The starting design was an 84-residue minibinder against procollagen-lysine,2-oxoglutarate 5-dioxygenase 2 from Percomorphaceae, possibly just one domain of that protein. All structures and all shifts in binding described here came from computation, not experiment.

Target sequence: MSACRLLCLLALSFLQSSVWAGPLSPAGPEELLSKFSRLSHRVVFSAEGFCWPDQRLANKYPEVHSGKRYLNSGGFMGFASDLSLMVQQWKYKDNDDDQLFYTKIYLDRVQRTKFNMTLDHRSNLPT

Starting binder: MPRYIDIDFLDDPEPPPLSEAEEVVRAVLRDMGDDDIIDFVPRLSDGVRRLILIKGDEVVAFRKTKEEARLVKRALREALRERQ

Folding the sequences together gives this model.
């Protein structure tokens, strides 16, 4: 049994009597997965109304009729395989803000299609 | 109903070093399969951040303070980069 699974099993046995939805309601995981599924994409990033850190990229974003237009890397949801492949392209320093990295992938139509990326323009995923 | 595991270090009067939390995140992510889902939640109303790992019917969650969120995000990125 791997060390990861042992740690998870120990945490389960220790916390099971006090397991609770906490800030996550009893419907939290099911609601989260349902809303993620409705977005119909494998990778979803949060969106915001300000293009940062490189404002010159703002006009490269597709227009939106409602909601927030620009990628926000402060929140995201996706399959581990796609996120892993994206992150394996990382060439920046470890302490750099990752928002420019994900923004450039999103703005590249070939890469955006490859990873099936979209933005949560209307904040449908729970926060 | 998937089982939810909520590991909360915020109430510990002497929380573990962040290096230990990073190692737990790395260990869990190393064992995740390709179809498992990762959700990094930007903020709850009280400023708490979450990393949620959904593995089949099992859910493992880590709650971190605002100050720790960047380190958890870095640990997540490094663990994803190291996946086979």

The binder's second strand paired with a target strand, with Ile38 and Phe40 making backbone hydrogen bonds to target Gly78 and Phe76. Binder Ile37 lay against target Phe36, Met77 and Phe79. The binder's second helix rested Leu76 and Leu80 on the nonpolar side chains of target Phe76, Leu83 and Val87, and brought charged residues up to target Asp94 and Asp98. Each round altered the best binder so far, called the parent sequence.

## Round 1: R43V

Binder Arg43, on the second strand, only grazed target Thr127. Replacing it with valine was predicted to diminish binding severely. The variant had no reliable pose, which so faint a contact does not explain.

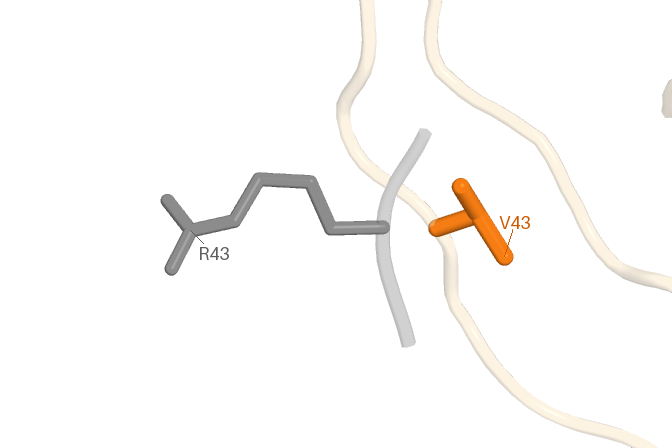
R43V overlaid on the parent's pose, with the old side chain gray and the new one orange; target residues, blue in these close-ups, are too distant to appear. Here and below, any dashes link polar atoms that lie close in one sampled model; the text counts only contacts that most of the models share.

## Round 2: R3K+Y4T+L76M+L80H

Binder Arg3 had no stable partner, Tyr4 touched target Leu24, and Leu76 touched target Phe76. Leu80 sat on target Leu83, Ser84 and Val87. The set was computed to be strongly unfavorable, and no dependable pose emerged. Polar histidine may have suited Leu80's greasy patch poorly, though no change was tested alone.

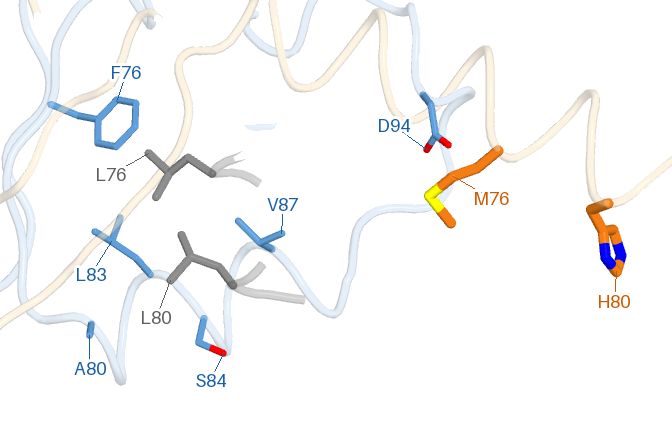
L80H and L76M overlaid on the parent's pose, near target Phe76, Leu83 and Val87.

## Round 3: R50G+I52M+R74W+R81H

Binder Arg50 and Ile52 both contacted target Leu24, and Arg74 brushed target Asp94. Arg81 formed a salt bridge with that aspartate and lay against target Gln88 and Trp90. Predicted binding stayed about the same, so the parent sequence was kept.

In a shifted pose, Gly50 and Trp74 had no lasting contacts, Met52 skimmed target Leu32, and His81 met target Val87. New packing of binder Ile5 on target Phe14 may have helped offset the losses.

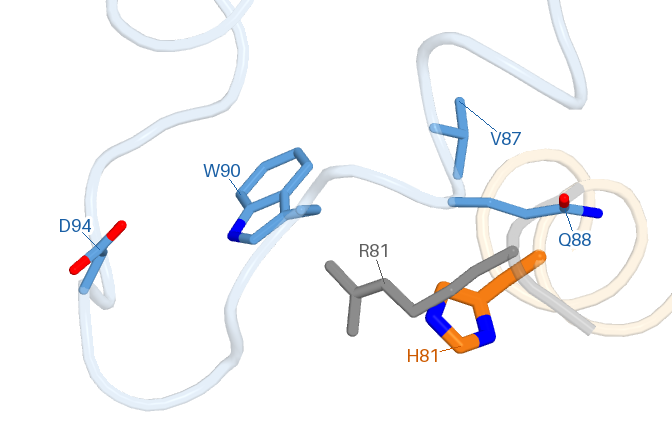
R81H with target Val87, Gln88, Trp90 and Asp94.

## Round 4: P2E+D6E+D39I+E67R

Binder Asp39, on the pairing strand, lay against target Leu32 and Met77. Pro2 lightly touched target Pro29 and Glu30, while Asp6 and Glu67 made no regular contact. Together the changes were predicted to boost binding, and the variant became the parent sequence.

Ile39 kept the same two neighbors, and the other new residues had no steady partners. The pose shifted, adding contacts between binder Met1 and target Pro29 and Leu33. Taking a charge off a nonpolar surface was a plausible reason for the gain, although D39I was not isolated.

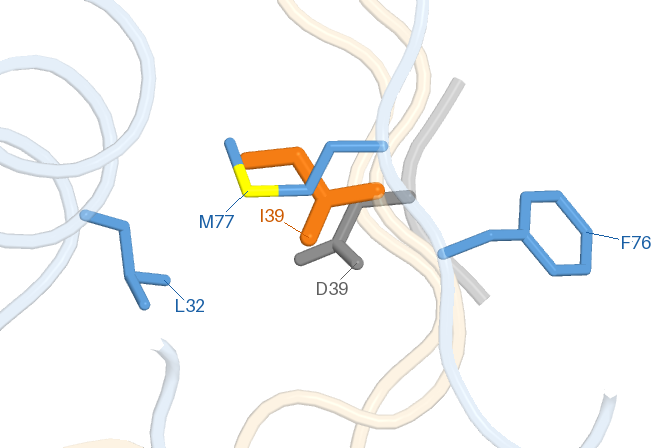
D39I with target Leu32, Phe76 and Met77.

## Round 5: A21F+A27I+V28L+D36I

In the binder's first helix, Ala21 and Ala27 grazed target Cys4 and Cys8 respectively, and Val28 had no partner. Loop residue Asp36 shared a backbone hydrogen bond with target Ala80. By the model, this variant was far less likely to bind, and it could not be placed with confidence. The added bulk might have crowded the helix, or the loop might have needed a polar residue.

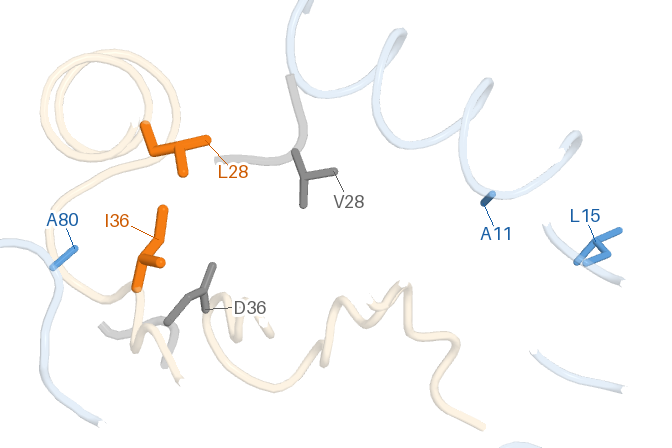
D36I and V28L with target Ala11, Leu15 and Ala80.

## Round 6: E78K

Binder Glu78, on the second helix, held its negative charge close to target Asp94. Switching to lysine was expected neither to help nor to hurt, and was not retained. Lys78 made only glancing contact with the aspartate, suggesting that removing the repulsion was not enough.

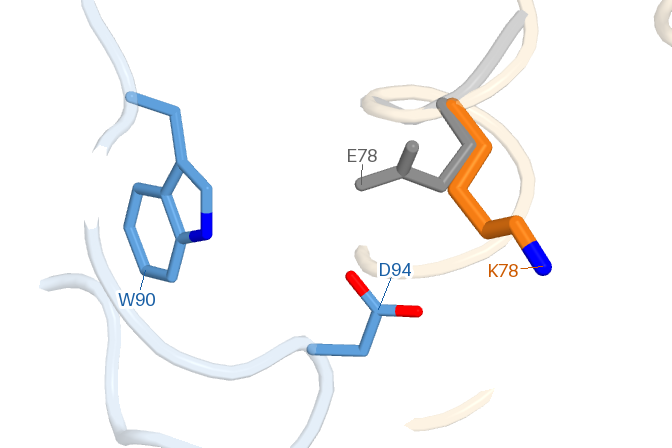
E78K with target Trp90 and Asp94.

## Round 7: A21S

Binder Ala21 sat just within reach of target Cys4. Serine left predicted binding essentially unchanged, and the parent sequence stood. The faint contact disappeared, so it had probably contributed little.

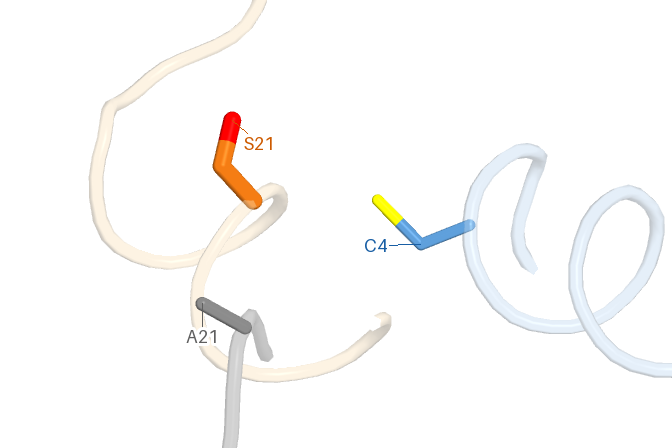
A21S with target Cys4.

## Round 8: R74Y

In the parent sequence, binder Arg74 rested against target Asp94. Tyrosine here was computed to be unfavorable. It still touched the aspartate, so the contacts did not explain the drop. Losing a positive charge beside an acid might have mattered, but tryptophan had been tolerated here among the changes of round 3.

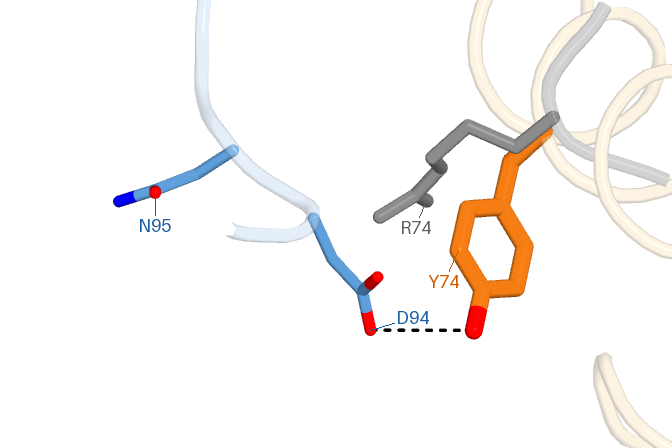
R74Y with target Asp94 and Asn95.

## Round 9: Y4A+I39L+I54P+L80A

All four binder residues packed against the target: Tyr4 on Pro29, Ile39 on Leu32 and Met77, Ile54 on Leu33, and Leu80 on Leu83, Ser84 and Val87. The combination was expected to hurt binding badly.

Leu39 preserved its contacts in a shifted pose, but Ala4 and Pro54 lost theirs, and Ala80 no longer reached target Leu83 or Val87. Reduced nonpolar packing was a likely cause. Proline, which lacks a backbone NH, may also have disturbed the binder's third strand.

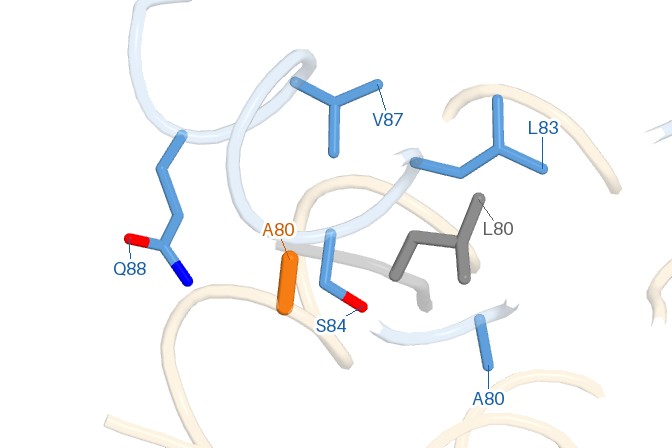
L80A with target Leu83, Ser84, Val87 and Gln88.

## Round 10: I5E+P42Q+R49F+R74K

Binder Ile5 nestled against target Phe14 and Trp20, and Arg74 against target Asp94. Pro42 and Arg49 had no consistent contacts at this stage. The model predicted a steep fall in binding.

The binder took a different pose, with Gln42 on target Thr127, Phe49 on target Leu7, and Glu5 and Lys74 disengaged. A carboxylate would be a poor match for Ile5's aromatic neighbors, which may have been part of the cost.

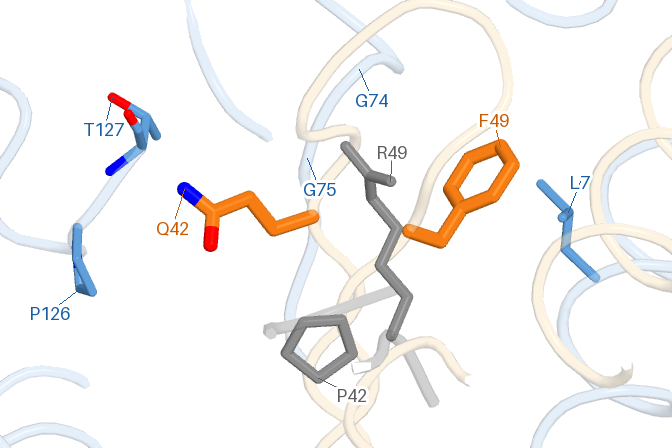
P42Q and R49F, with the old binder overlaid on the new pose, near target Leu7, Gly75 and Thr127.

## Round 11: D36Q+V59I+K73H+R77F

Binder Lys73 hydrogen-bonded to target Ser73 and formed a salt bridge with target Asp98. Arg77 lay across target Val87 and Trp90 and bonded to the backbone of target Asp94. Asp36 had its backbone bond to target Ala80, while Val59 had no stable contact. These changes were predicted to diminish binding.

The pose shifted. His73 and Phe77 retained packing but none of the polar bonds, Gln36 merely brushed target Phe79, and Ile59 reached target Pro29. Packing alone apparently did not make up for the lost bonds.

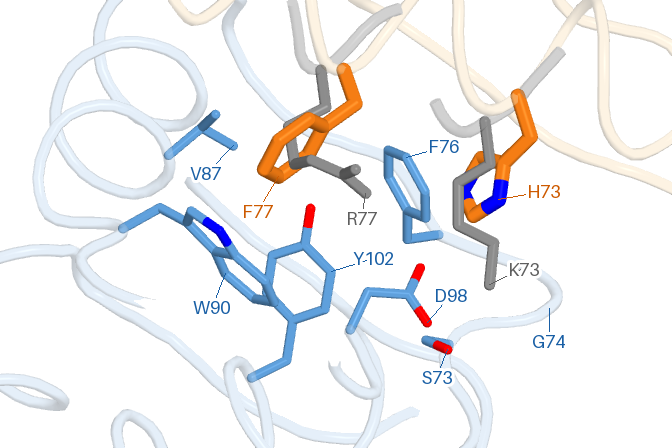
R77F and K73H with target Ser73, Val87, Trp90 and Asp98.

## Round 12: V59L

Binder Val59, on the fourth strand, was not steadily touching the target. With leucine there, the design was less likely to bind, by the model. Leu59 reached target Pro29, but binder Met1 lost its packing on target Glu30 and Leu33. Met1 had also lost contacts alongside Ile59 in round 11, so a larger residue here may have displaced the binder's N-terminus.

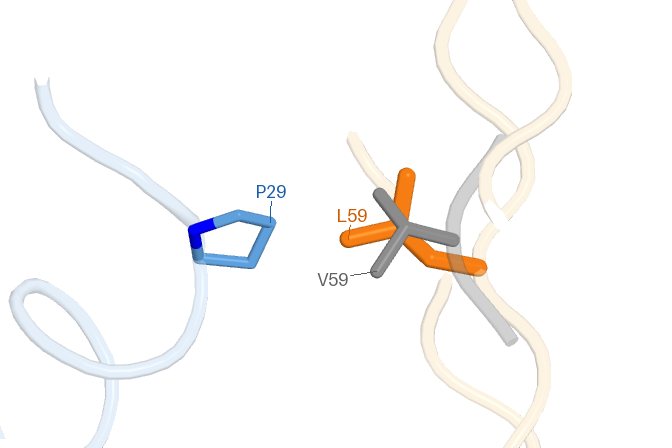
V59L with target Pro29.

## Round 13: R30E+L76M+R77N+E78K

Binder Arg30 had no partner, Leu76 touched target Phe76, Arg77 spanned target Val87, Trp90 and Asp94, and Glu78 faced that same aspartate. The set was computed to be unfavorable.

In the shifted pose, Glu30 remained free, Met76 kept its contact, and Lys78 formed a salt bridge with target Asp94. Asn77 hydrogen-bonded to target Asp98 and Tyr102 but left the valine and tryptophan. With round 11, this suggested that position 77 benefited from both arginine's long stem and its polar tip.

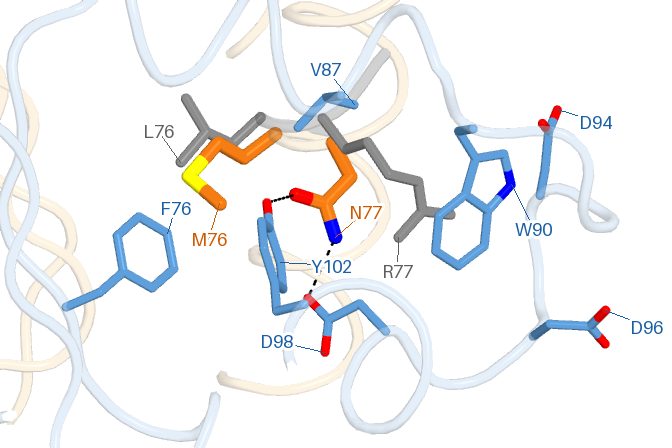
R77N and L76M with target Phe76, Val87, Trp90, Asp98 and Tyr102.

## Round 14: D31E+I39N+R43E+Q84R

Binder Ile39 sat on target Leu32 and Met77, and Asp31 had no regular contact. Arg43 skimmed target Pro126 and Thr127, as Gln84 did target Gln88. The four changes were expected to hurt binding greatly.

The pose moved, taking Asn39 to target Val87 and Tyr102. Glu31 grazed target Arg5, and Glu43 and Arg84 found no partners. A polar residue at 39 may have weakened the strand's packing, though losing Arg43 had been costly by itself in round 1.

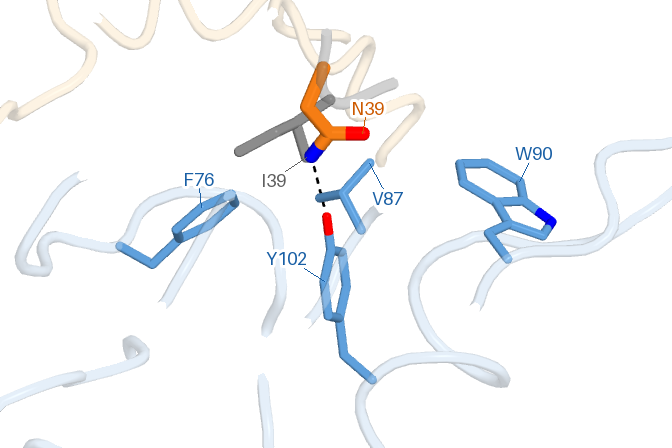
I39N, with the old binder overlaid on the new pose, near target Phe76, Val87 and Tyr102.

## Round 15: F40A+P42F+R81K+R83L

Binder Phe40 contacted target Gly74 and Phe76, pairing with the latter's backbone, while Pro42 had no steady partner. Arg81 lay on target Val87 and Trp90, and Arg83 hovered by target Ala80, Ser81 and Ser84. By the model, the variant was more likely to bind, and it became the parent sequence.

Phe42 settled among target Leu32, Gly75, Phe76, Met77, Leu125 and Pro126. Ala40 met target Met77, Lys81 kept the old contacts, and Leu83 packed on target Ala80 and Ser84. Binder Ile37 now bonded to the backbone of target Ala80, as though the strand had slid by one residue. Filling a nonpolar pocket with the ring probably contributed, though the four changes shared the credit.

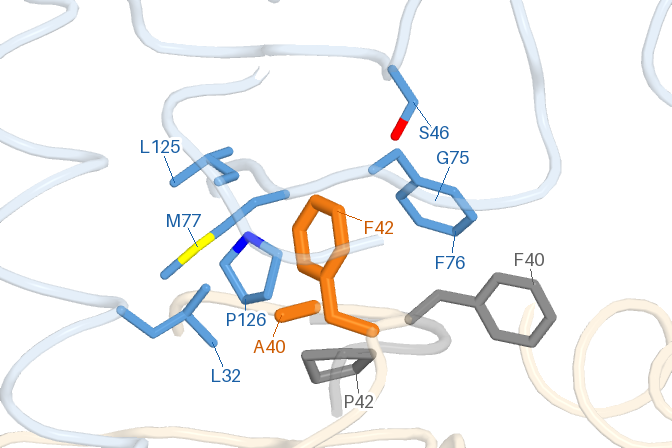
P42F and F40A with target Leu32, Phe76, Met77, Leu125 and Pro126.

## Round 16: D8T+P16K+A27E+F42V

Binder Phe42 occupied that pocket, Ala27 lightly touched target Cys8 and Leu12, and Asp8 and Pro16 had no lasting contacts. Binding was predicted to diminish sharply, with no trustworthy pose. Valine was perhaps too small for the pocket, and Glu27 would have put a charge beside nonpolar residues.

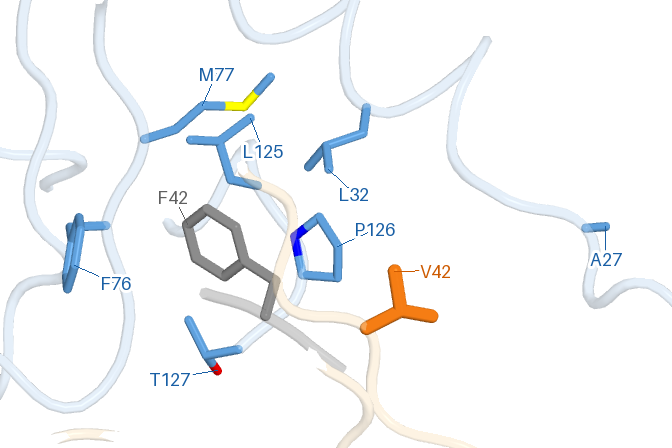
F42V overlaid on the parent's pose, near target Leu32, Phe76, Met77 and Leu125.

## Round 17: R3K+F42N+R74K+L80V

Besides Phe42 in its pocket, this round changed binder Arg3, which lay on target Val19, Arg74, which contacted target Asp94 and Asn95, and Leu80, which sat on target Leu83 and Ser84. The result was computed to be highly unfavorable.

The binder docked differently. Neither lysine engaged, Asn42 only brushed target Gly74 and Pro126, and Val80 grazed target Arg5. Shrinking two nonpolar anchors at once was a likely cause.

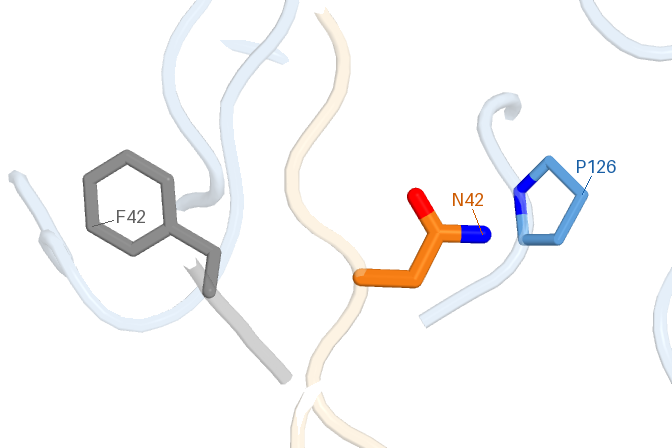
F42N, with the old binder overlaid on the new pose, near target Pro126.

## Round 18: E78R

Binder Glu78 still faced the like charge of target Asp94. Arginine was expected to help binding, and the change was kept. Arg78 formed a salt bridge with the aspartate, as binder Arg74 and Arg77 now did too. Since lysine alone had made no difference on an earlier parent sequence, arginine's reach and broad hydrogen-bonding tip, or the newer pose, may have mattered beyond charge.

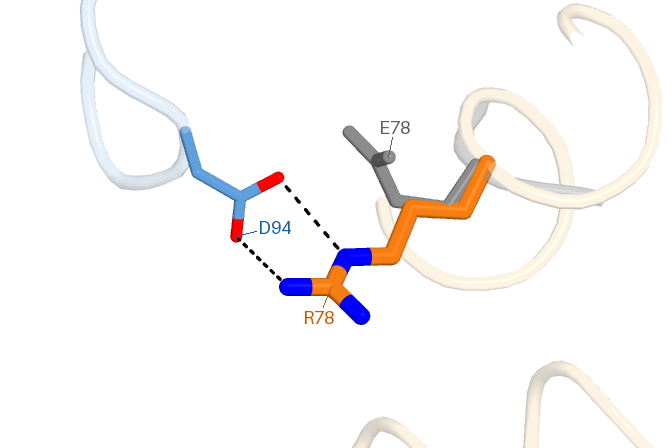
E78R with target Asp94.

## The resulting design

The best design carried P2E+D6E+D39I+F40A+P42F+E67R+E78R+R81K+R83L, from rounds 4, 15 and 18. By the model, it was far more likely to bind than the start, and its interface was predicted with confidence.

Final binder: MERYIEIDFLDDPEPPPLSEAEEVVRAVLRDMGDDDIIIAVFRLSDGVRRLILIKGDEVVAFRKTKREARLVKRALRRALKELQ

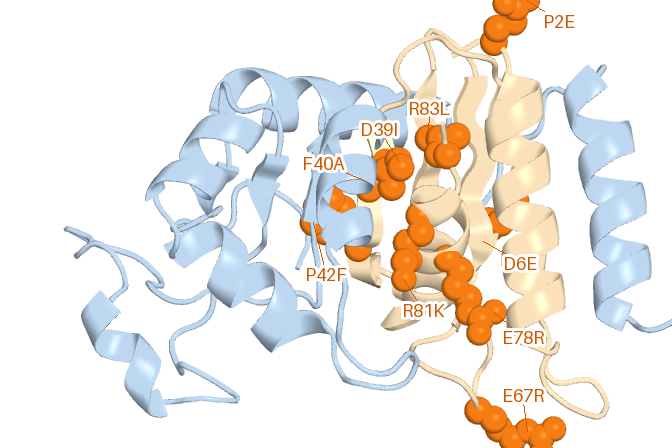
The final complex, with the target pale blue, the binder pale orange, and side chains that differ from the start as orange spheres.

The predictions favored a nonpolar binder strand paired with the target's backbone. In the final pose, Ile37, Ile39 and Val41 bonded to target Ala80, Gly78 and Phe76 respectively, Ile38 covered target Leu33, Phe36, Met77 and Phe79, and Phe42 filled the neighboring pocket. The preference for isoleucine at 39 and a large aromatic at 42 was inferred from grouped changes.

On the binder's second helix, the predictions favored leucines at 76 and 80 over the target's nonpolar patch, Lys73 toward target Asp98, and arginines at 74, 77 and 78 around target Asp94. Arg78 was the only gain traced to a single change.

They disfavored valine for binder Arg43, tyrosine for Arg74 and leucine for Val59, each tested alone. Less certainly, they argued against small or polar replacements for Phe42 and Leu80, a charge at position 5, and proline at 54.